Q: The target is an SRPBCC domain-containing protein from Paenibacillus, with this sequence: MFKKKEAPALKSKIKGNVLLVERVFDAPRELVFQAYSEAEHLVKWWGPAGWSLKACNVDFRAGGAWHYCLEASDEQTRSWGKSVYRDISVPDKIVYGDYVSDEDGSVNEDRVIIVTLAFAEEKGKTKLINRAEFVSSGALKRTVELGLVGGISQTWDRLAQYLRGIQTS

The starting minibinder is: MDEETREELRELLVYAEREIERLEREGRDDGDDARKLYELRILRKFARWALDGIDDDELEDIAMSRFPLPAAVVRAIQRILGR

This is the structural model for those sequences.
């Protein structure tokens, strides 16, 4: 009998300036939430294929921030980002403003994506829902045309793999 | 966008188009080839848009998606925006 590997379907929907992406993860809600909340987890799974965190500073509280640097596999290209937490409801929800940043943490306050992560329990598994509100529908459309949904899919494949690894040890 | 950057984008576009054609003809539909093809198609699309006249506000909106674009696209955006 051949062992079949079945990846859960990633579902996406666009409504104006809002992108909704969801996927079921084979892990309890508390574990998936922890994977998003702690630097020691984020450094191991965050980013699409070919990118890794080279800096990751997390102050996980409302008003705190996650300040990070993604480095491409060419070891030359770096992208700084900052997520400013607005609301945290353990283990159900994280709301944050997402920014491109400088290395010192400076951001353009007028250019933010408001992200809501919802962690719903589903028969011992987790339905993770990412709701991202862009500055405009045009901004969202352009970013999707450049592969935004594919990038999220790659990042969540890494999350799924990471969650499997820490549950089998 | 200055002329040096524009010429670099033209060269990048030629490279992307050539490599896409090669991978579509010879590449495997999995693994590294699939990832390269995916990234090259994004690079091609971006280079065409930038050369056609993408403005700074639109570039800023693209840059803030948080999910990294291919490295070559990120470098091009950073150069165009002076970062």
């Amino acid at each position: 009998m051949f062992k079949k590997k079945e990846a859960p379907a990633l579902k996406s929907k666009i409504k104006g300036n809002v992108l909704l992406v969801e996927r079921v993860f084979d892990a309890p809600r508390e574990l998936v939430f922890q994977a998003y909340s702690e630097a020691e987890h984020l450094v191991k799974w965050w980013g699409p294929a070919g990118w890794s965190l080279k800096a990751c500073n997390v102050d996980f509280r409302a008003g705190g921030a996650w300040h990070y640097c993604l480095e491409a596999s060419d070891e030359q290209t770096r992208s700084w980002g900052k997520s400013v937490y607005r609301d945290i409801s353990v283990p159900d929800k994280i709301v944050y403003g997402d920014y491109v940043s400088d290395e010192d943490g400076s951001v353009n306050e007028d250019r933010v994506i408001i992200v809501t992560l919802a962690f719903a329990e589903e028969k011992g598994k987790t339905k993770l829902i990412n709701r991202a509100e862009f500055v405009s529908s045009g901004a969202l459309k352009r970013t999707v045309e450049l592969g935004l949904v594919g990038g999220i899919s790659q990042t969540w494949d890494r999350l799924a793999q990471y969650l499997r690894g820490i549950q089998t040890s | 966008m200055d002329e040096e950057t524009r010429e670099e984008l033209r060269e990048l576009l030629v490279y992307a188009e050539r490599e896409i054609e090669r991978l579509e003809r010879e590449g495997r539909d999995d693994g590294d080839d699939a990832r390269k093809l995916y990234e090259l198609r994004i690079l091609r699309k971006f280079a065409r848009w930038a050369l056609d006249g993408i403005d700074d506000d639109e570039l800023e909106d693209i840059a803030m998606s948080r999910f990294p674009l291919p490295a070559a696209v990120v470098r091009a955006i950073q150069r165009i925006l002076g970062r």

A: All the effects described here come from structures predicted and assessed at the interface by computer, with nothing measured.

Q: Is the binder mutant Glu60Gln+Leu69Thr a gain in affinity?

A: No, predicted affinity falls sharply. In the parent, Glu60 in helix 3 rests against the target's Arg111, and Leu69 in the following loop touches its Leu146. The mutant removes a charge and shortens a hydrophobic side chain. It cannot be placed reliably on the target, and either mutation could be responsible.

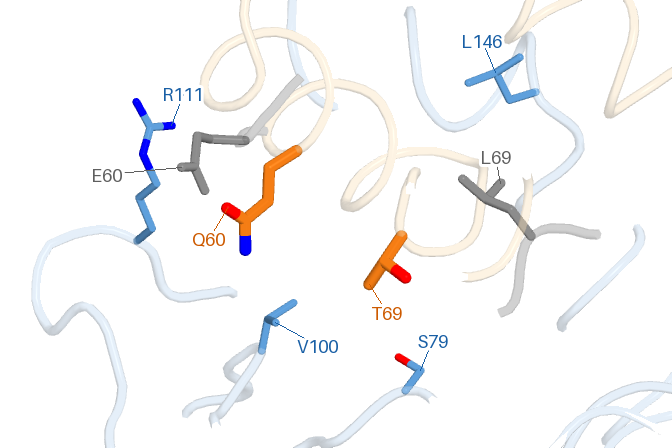
Glu60Gln+Leu69Thr is overlaid on the parent's pose near target Arg111 and Leu146, with old side chains gray, new ones orange and target residues blue. In every panel, a dashed line is a polar contact in that particular model; the description keeps to bonds found in a majority of the models.

Q: What's Met64Ser+Arg66Pro likely to do to binding?

A: Likely nothing. In the loop after helix 3, Ser64 keeps methionine's contact with target Arg111 but loses Val112 and Ile113. Pro66 gives up arginine's hydrogen bond to target Tyr68 and leans on Ile113, perhaps compensating.

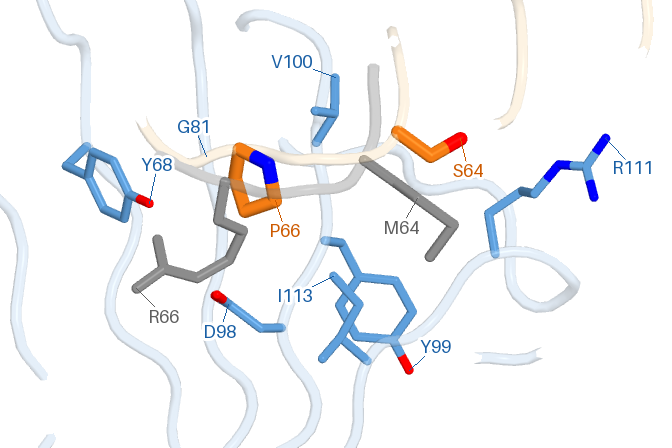
Met64Ser+Arg66Pro is shown with target Tyr68, Arg111 and Ile113.

Q: Give me a call on Asp29Lys+Arg35Gln: keep, cut, or indifferent?

A: Keep; predicted binding improves, and this becomes the parent. In helix 2, Arg35 only grazes target Ala49, whereas the glutamine amide hydrogen-bonds to target Gln154. That bond is a plausible cause, though loop position 29, which has no stable target contact either way, could contribute indirectly.

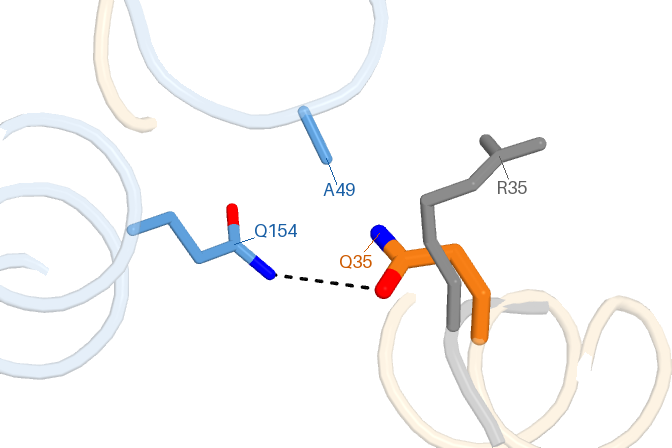
Arg35Gln is shown with target Ala49 and Gln154.

Q: Does Asp57Glu+Ser65Val gain affinity?

A: No, predicted affinity is about unchanged. Lengthening Asp57 in helix 3 costs its salt bridge and backbone hydrogen bond to target Arg111. In the loop, Val65 keeps serine's contact with target Thr143 and adds hydrophobic Phe134 and Leu148. The effects may cancel, and the parent stays.

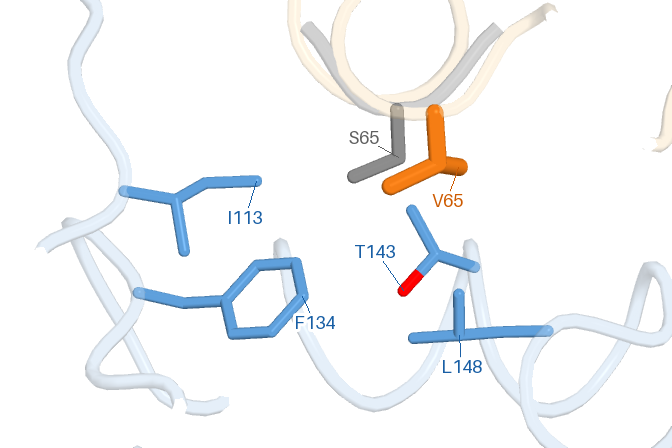
Ser65Val is shown with target Phe134, Thr143 and Leu148.

Q: What's Asp61Glu+Leu69Pro likely to do to binding?

A: Likely enhance it greatly, so both mutations carry forward. The longer Glu61 in helix 3 switches its salt bridge from target Arg111 to Arg142. Pro69 loses leucine's contact with target Leu146 but keeps the backbone hydrogen bond to Trp51, and may stiffen the loop. Nearby, binder Ser65 now meets target Tyr68 and Val100, and Arg66's backbone bonds to target Trp46. Neither mutation can take sole credit.

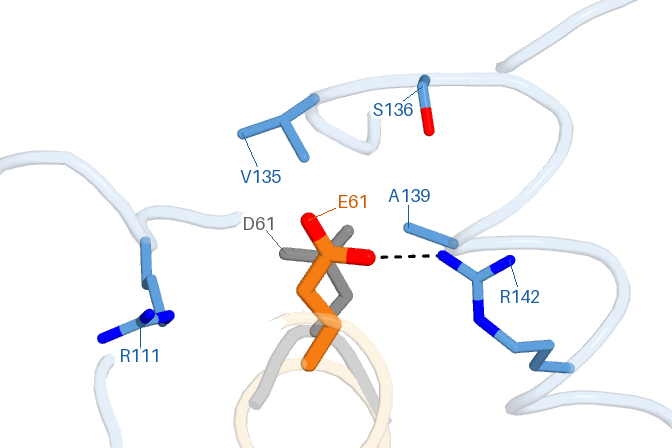
Asp61Glu is shown with target Arg111, Ala139 and Arg142.

Q: Give me a call on Lys45Phe+Asp57Glu: keep, cut, or indifferent?

A: Cut; predicted binding is much worse, with no dependable binding arrangement. The parent's Lys45, in helix 2, lies against target Glu145, and Asp57 pairs with Arg111. Asp57Glu was tolerated in an earlier combination, so suspicion leans toward placing a bulky, uncharged ring beside the target's glutamate.

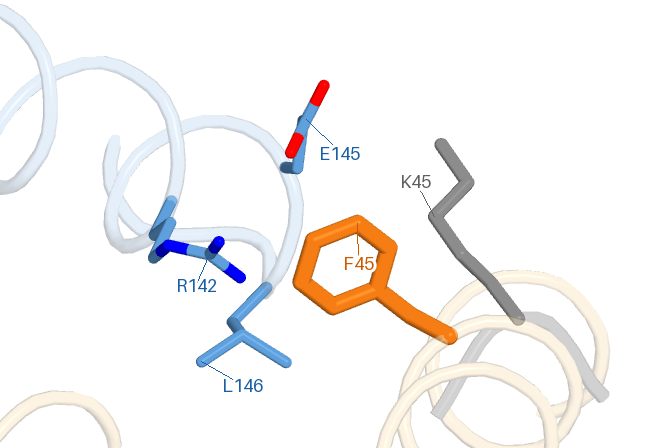
Lys45Phe is shown with target Arg142, Glu145 and Leu146.

Q: Is Tyr38Trp+Ala72Gly a gain in affinity?

A: No, predicted affinity holds about level. Tyr38 in helix 2 skims a glycine-rich stretch of the target, and the larger tryptophan settles onto Gly147, Gly150 and Gln154. Glycines leave room for a flat ring, but the pair brings no net benefit. Position 72 in helix 4 makes no lasting contact either way.

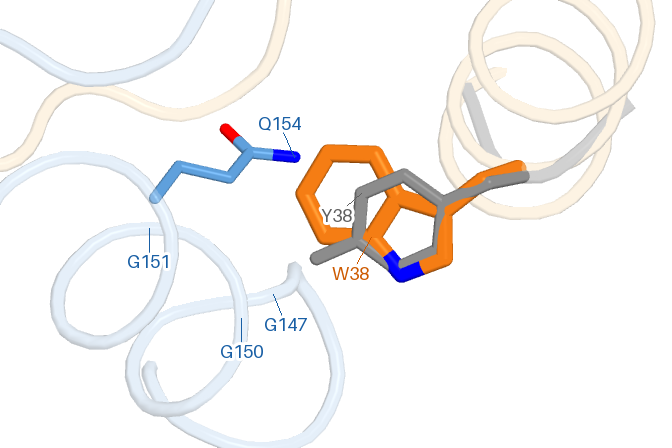
Tyr38Trp is shown with target Gly147, Gly150, Gly151 and Gln154.

Q: What's Phe46Val+Met64Leu likely to do to binding?

A: Likely diminish it greatly. Phe46 in helix 2 covers target Leu146, which the smaller valine hardly reaches. Leu64 turns methionine's glancing contacts into packing on target Val100 and a backbone hydrogen bond to Ser79, but binder Ser65 and Arg66 lose contacts with target Tyr68. Reduced hydrophobic cover and a disturbed loop could both matter.

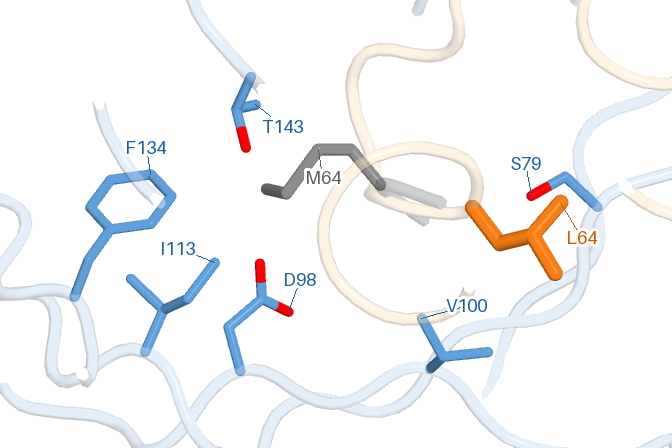
Met64Leu is shown with target Ser79 and Val100.

Q: Give me a call on Glu60Ser+Gln78Phe: keep, cut, or indifferent?

A: Cut; modelled binding worsens greatly. The short Ser60 loses glutamate's contact with target Arg111. In helix 4, Phe78 cannot reproduce glutamine's hydrogen bond to the backbone of the target's own Arg78, and finds no replacement. Binder Asp57's salt bridge to Arg111 also disappears.

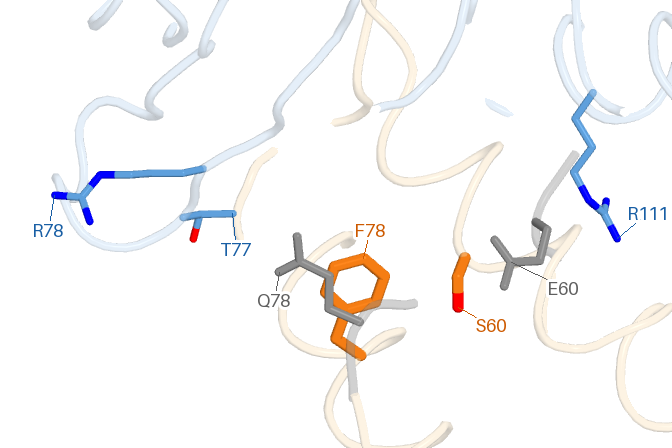
Glu60Ser+Gln78Phe is shown with target Thr77, Arg78 and Arg111.

Q: Does Ile42Ala+Arg83Glu gain affinity?

A: No, predicted affinity stays much the same. In helix 2, Ala42 still touches target Leu146 as isoleucine does. Binder Tyr38 gains contact with target Gly147 and Gly150, possibly offsetting the lost bulk. Position 83, the binder's last residue, has no stable contact before or after.

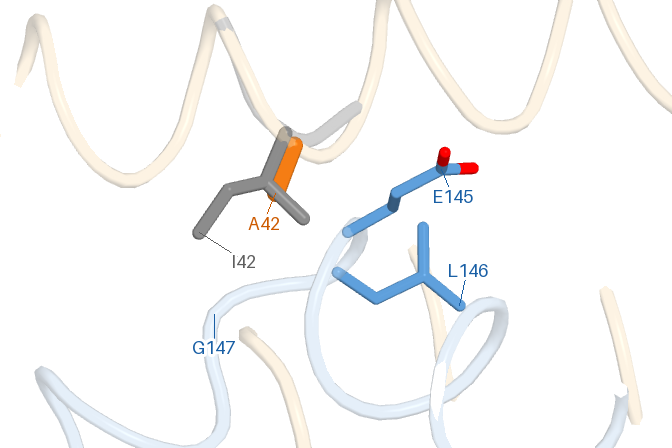
Ile42Ala is shown with target Glu145, Leu146 and Gly147.

Q: What's Met64Lys+Phe67Ala likely to do to binding?

A: Likely diminish it greatly. The loop's Phe67 nestles among target Trp46, Leu148, Ile152 and Thr155, while alanine reaches only Gly151. Lys64 gains packing on target Val100 and a salt bridge to Asp102. Emptying the hydrophobic pocket probably outweighs those additions, although its effect is not isolated.

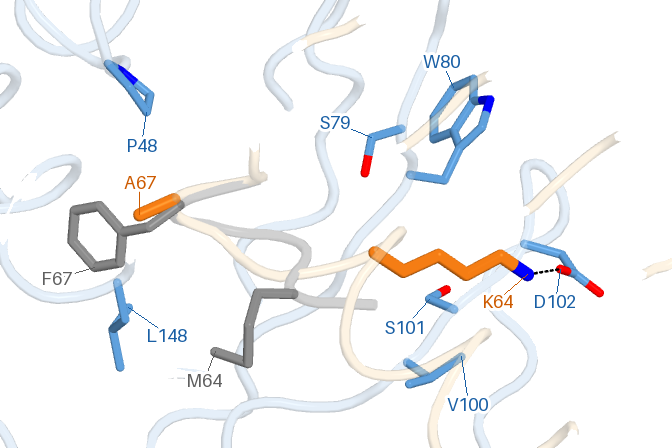
Met64Lys+Phe67Ala is shown with target Val100, Asp102 and Leu148.

Q: Give me a call on Met64Gln+Ala71Leu: keep, cut, or indifferent?

A: Cut; predicted binding worsens. Gln64 sits more firmly on target Val100 than methionine does, and Leu71 in helix 4 extends alanine's contact with target Thr77 to Ala72 and Asp74. However, binder Asp57 loses its salt bridge, Glu60 leaves target Arg111, and Ser65 stops packing on Tyr68. The local gains may come at the expense of overall fit.

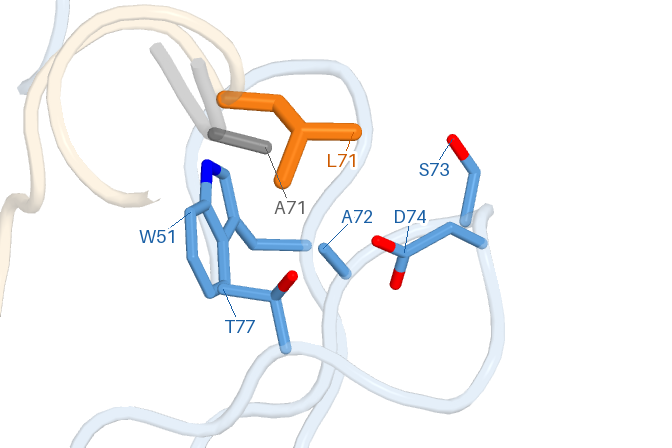
Ala71Leu is shown with target Ala72, Asp74 and Thr77.

Q: Is Glu61Ile+Ser65Val a gain in affinity?

A: No, predicted affinity drops. Ile61 reaches hydrophobic target Phe134 and Val135 but forfeits glutamate's salt bridge to Arg142. Val65 lacks the hydroxyl that serine uses to hydrogen-bond to target Tyr68, and only brushes it. Valine was tolerated here in an earlier combination, but this parent's loop makes different contacts.

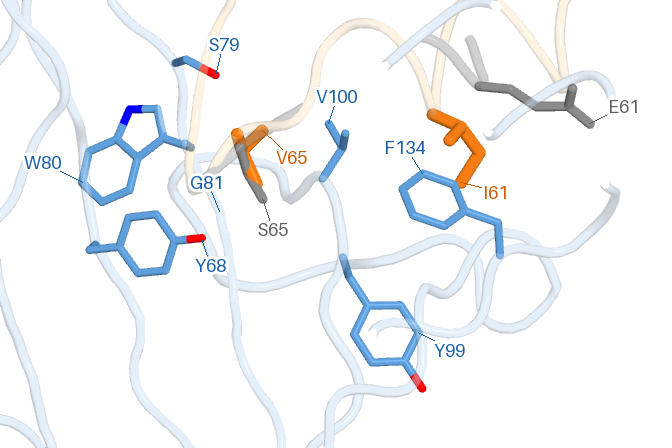
Glu61Ile+Ser65Val is shown with target Tyr68, Val100 and Phe134.

Q: What's Phe46Glu+Glu61Tyr likely to do to binding?

A: Likely diminish it severely, and the mutant's position on the target is uncertain. Glu46 puts a charge where phenylalanine covers target Leu146, and Tyr61 removes the acid that pairs with Arg142. Either mismatch could explain the result.

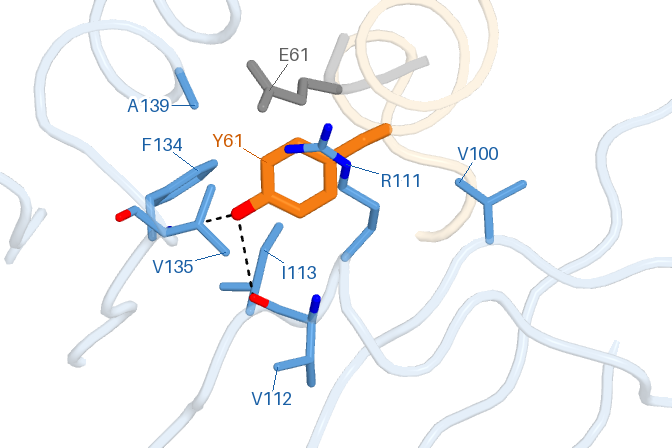
Glu61Tyr is shown with target Arg111, Val135 and Ala139.

Q: Give me a call on Ile42Phe+Arg83Tyr: keep, cut, or indifferent?

A: Cut; predicted binding worsens greatly. Phe42 keeps the contact with target Leu146 and adds Gly147, while position 83 still has no stable partner. The binder loop loses contacts with target Tyr68 and Val100. Since alanine was tolerated at 42, the larger ring may be shifting the binder out of place.

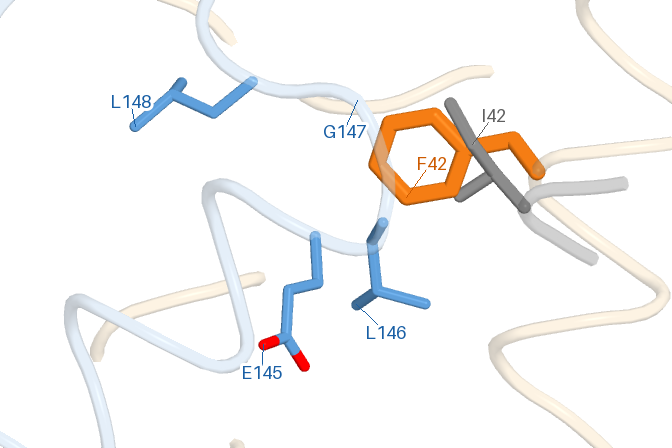
Ile42Phe is shown with target Leu146 and Gly147.

Q: Does Lys45Arg+Arg66Ala gain affinity?

A: No, predicted affinity barely moves. Arg45 stays against target Glu145 and adds a hydrogen bond to its backbone. Ala66 gives up arginine's salt bridge to target Asp98, its hydrogen bond to Tyr96 and much aromatic packing, yet keeps the backbone bonds to Trp46 and Tyr68. Either the backbone matters most here, or Arg45 compensates.

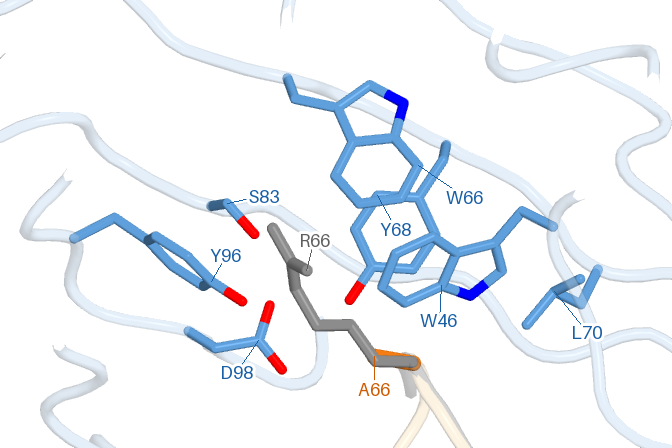
Arg66Ala is shown with target Trp46, Tyr68, Tyr96 and Asp98.

Q: What's Tyr38Met+Arg83Thr likely to do to binding?

A: Likely diminish it. Met38 only grazes target Gln154, losing tyrosine's light touch on the glycines, and Thr83, like arginine, has no stable contact. A ring may suit position 38 better, but such small contact changes do not really explain the drop.

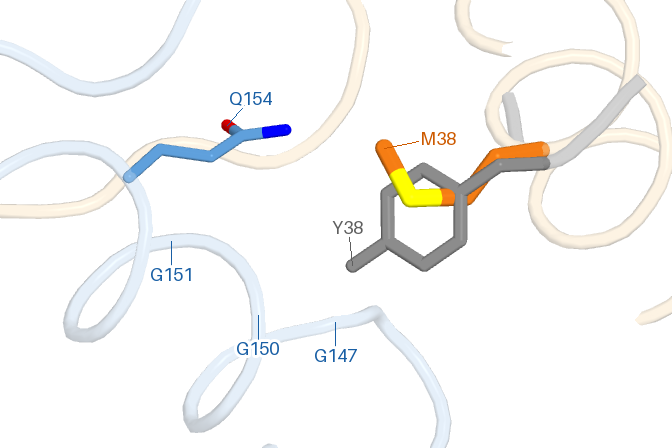
Tyr38Met is shown with target Gly147, Gly150, Gly151 and Gln154.

Q: Which design comes out best?

A: Asp29Lys+Arg35Gln+Asp61Glu+Leu69Pro, which is predicted to bind far better than the start, with a confidently modelled interface. Its sequence is: MDEETREELRELLVYAEREIERLEREGRKDGDDAQKLYELRILRKFARWALDGIDDDELEEIAMSRFPPPAAVVRAIQRILGR

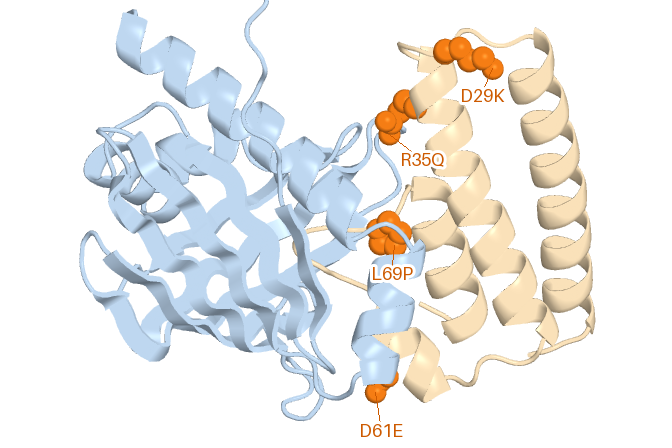
The final complex is shown with the target pale blue, the binder pale orange and side chains that differ from the start as orange spheres.

Q: What does this target want from a binder?

A: The predictions favor hydrophobic cover bordered by matched polar groups, though the paired mutations make individual assignments tentative. Binder Phe67 fills the pocket by target Trp46, Leu148 and Ile152, while Ile42, Phe46, Trp49 and Ile62 surround target Leu146. Helix 3 supplies acids, with Asp57 and Glu60 facing target Arg111, and Glu58 and Glu61 facing Arg142.

In the loop, the favored arrangement has Ser65's hydroxyl on target Tyr68, the backbone at 66 bonded to Trp46 and Tyr68, and prolines at 68 and 69 against Trp51. Helix 2 suits glutamine at 35, an aromatic ring at 38 and a positive side chain at 45. In helix 4, Arg75 pairs with target Asp74, and Gln78 bonds to the target's backbone.

The predictions argue against shrinking Phe46 or Phe67, putting a charge at 46, removing the acids at 60 or 61, and introducing rings at 42, 45 or 78. Extra contacts at 64 or 71 bring no predicted gain in mutants that unsettle the rest of the interface.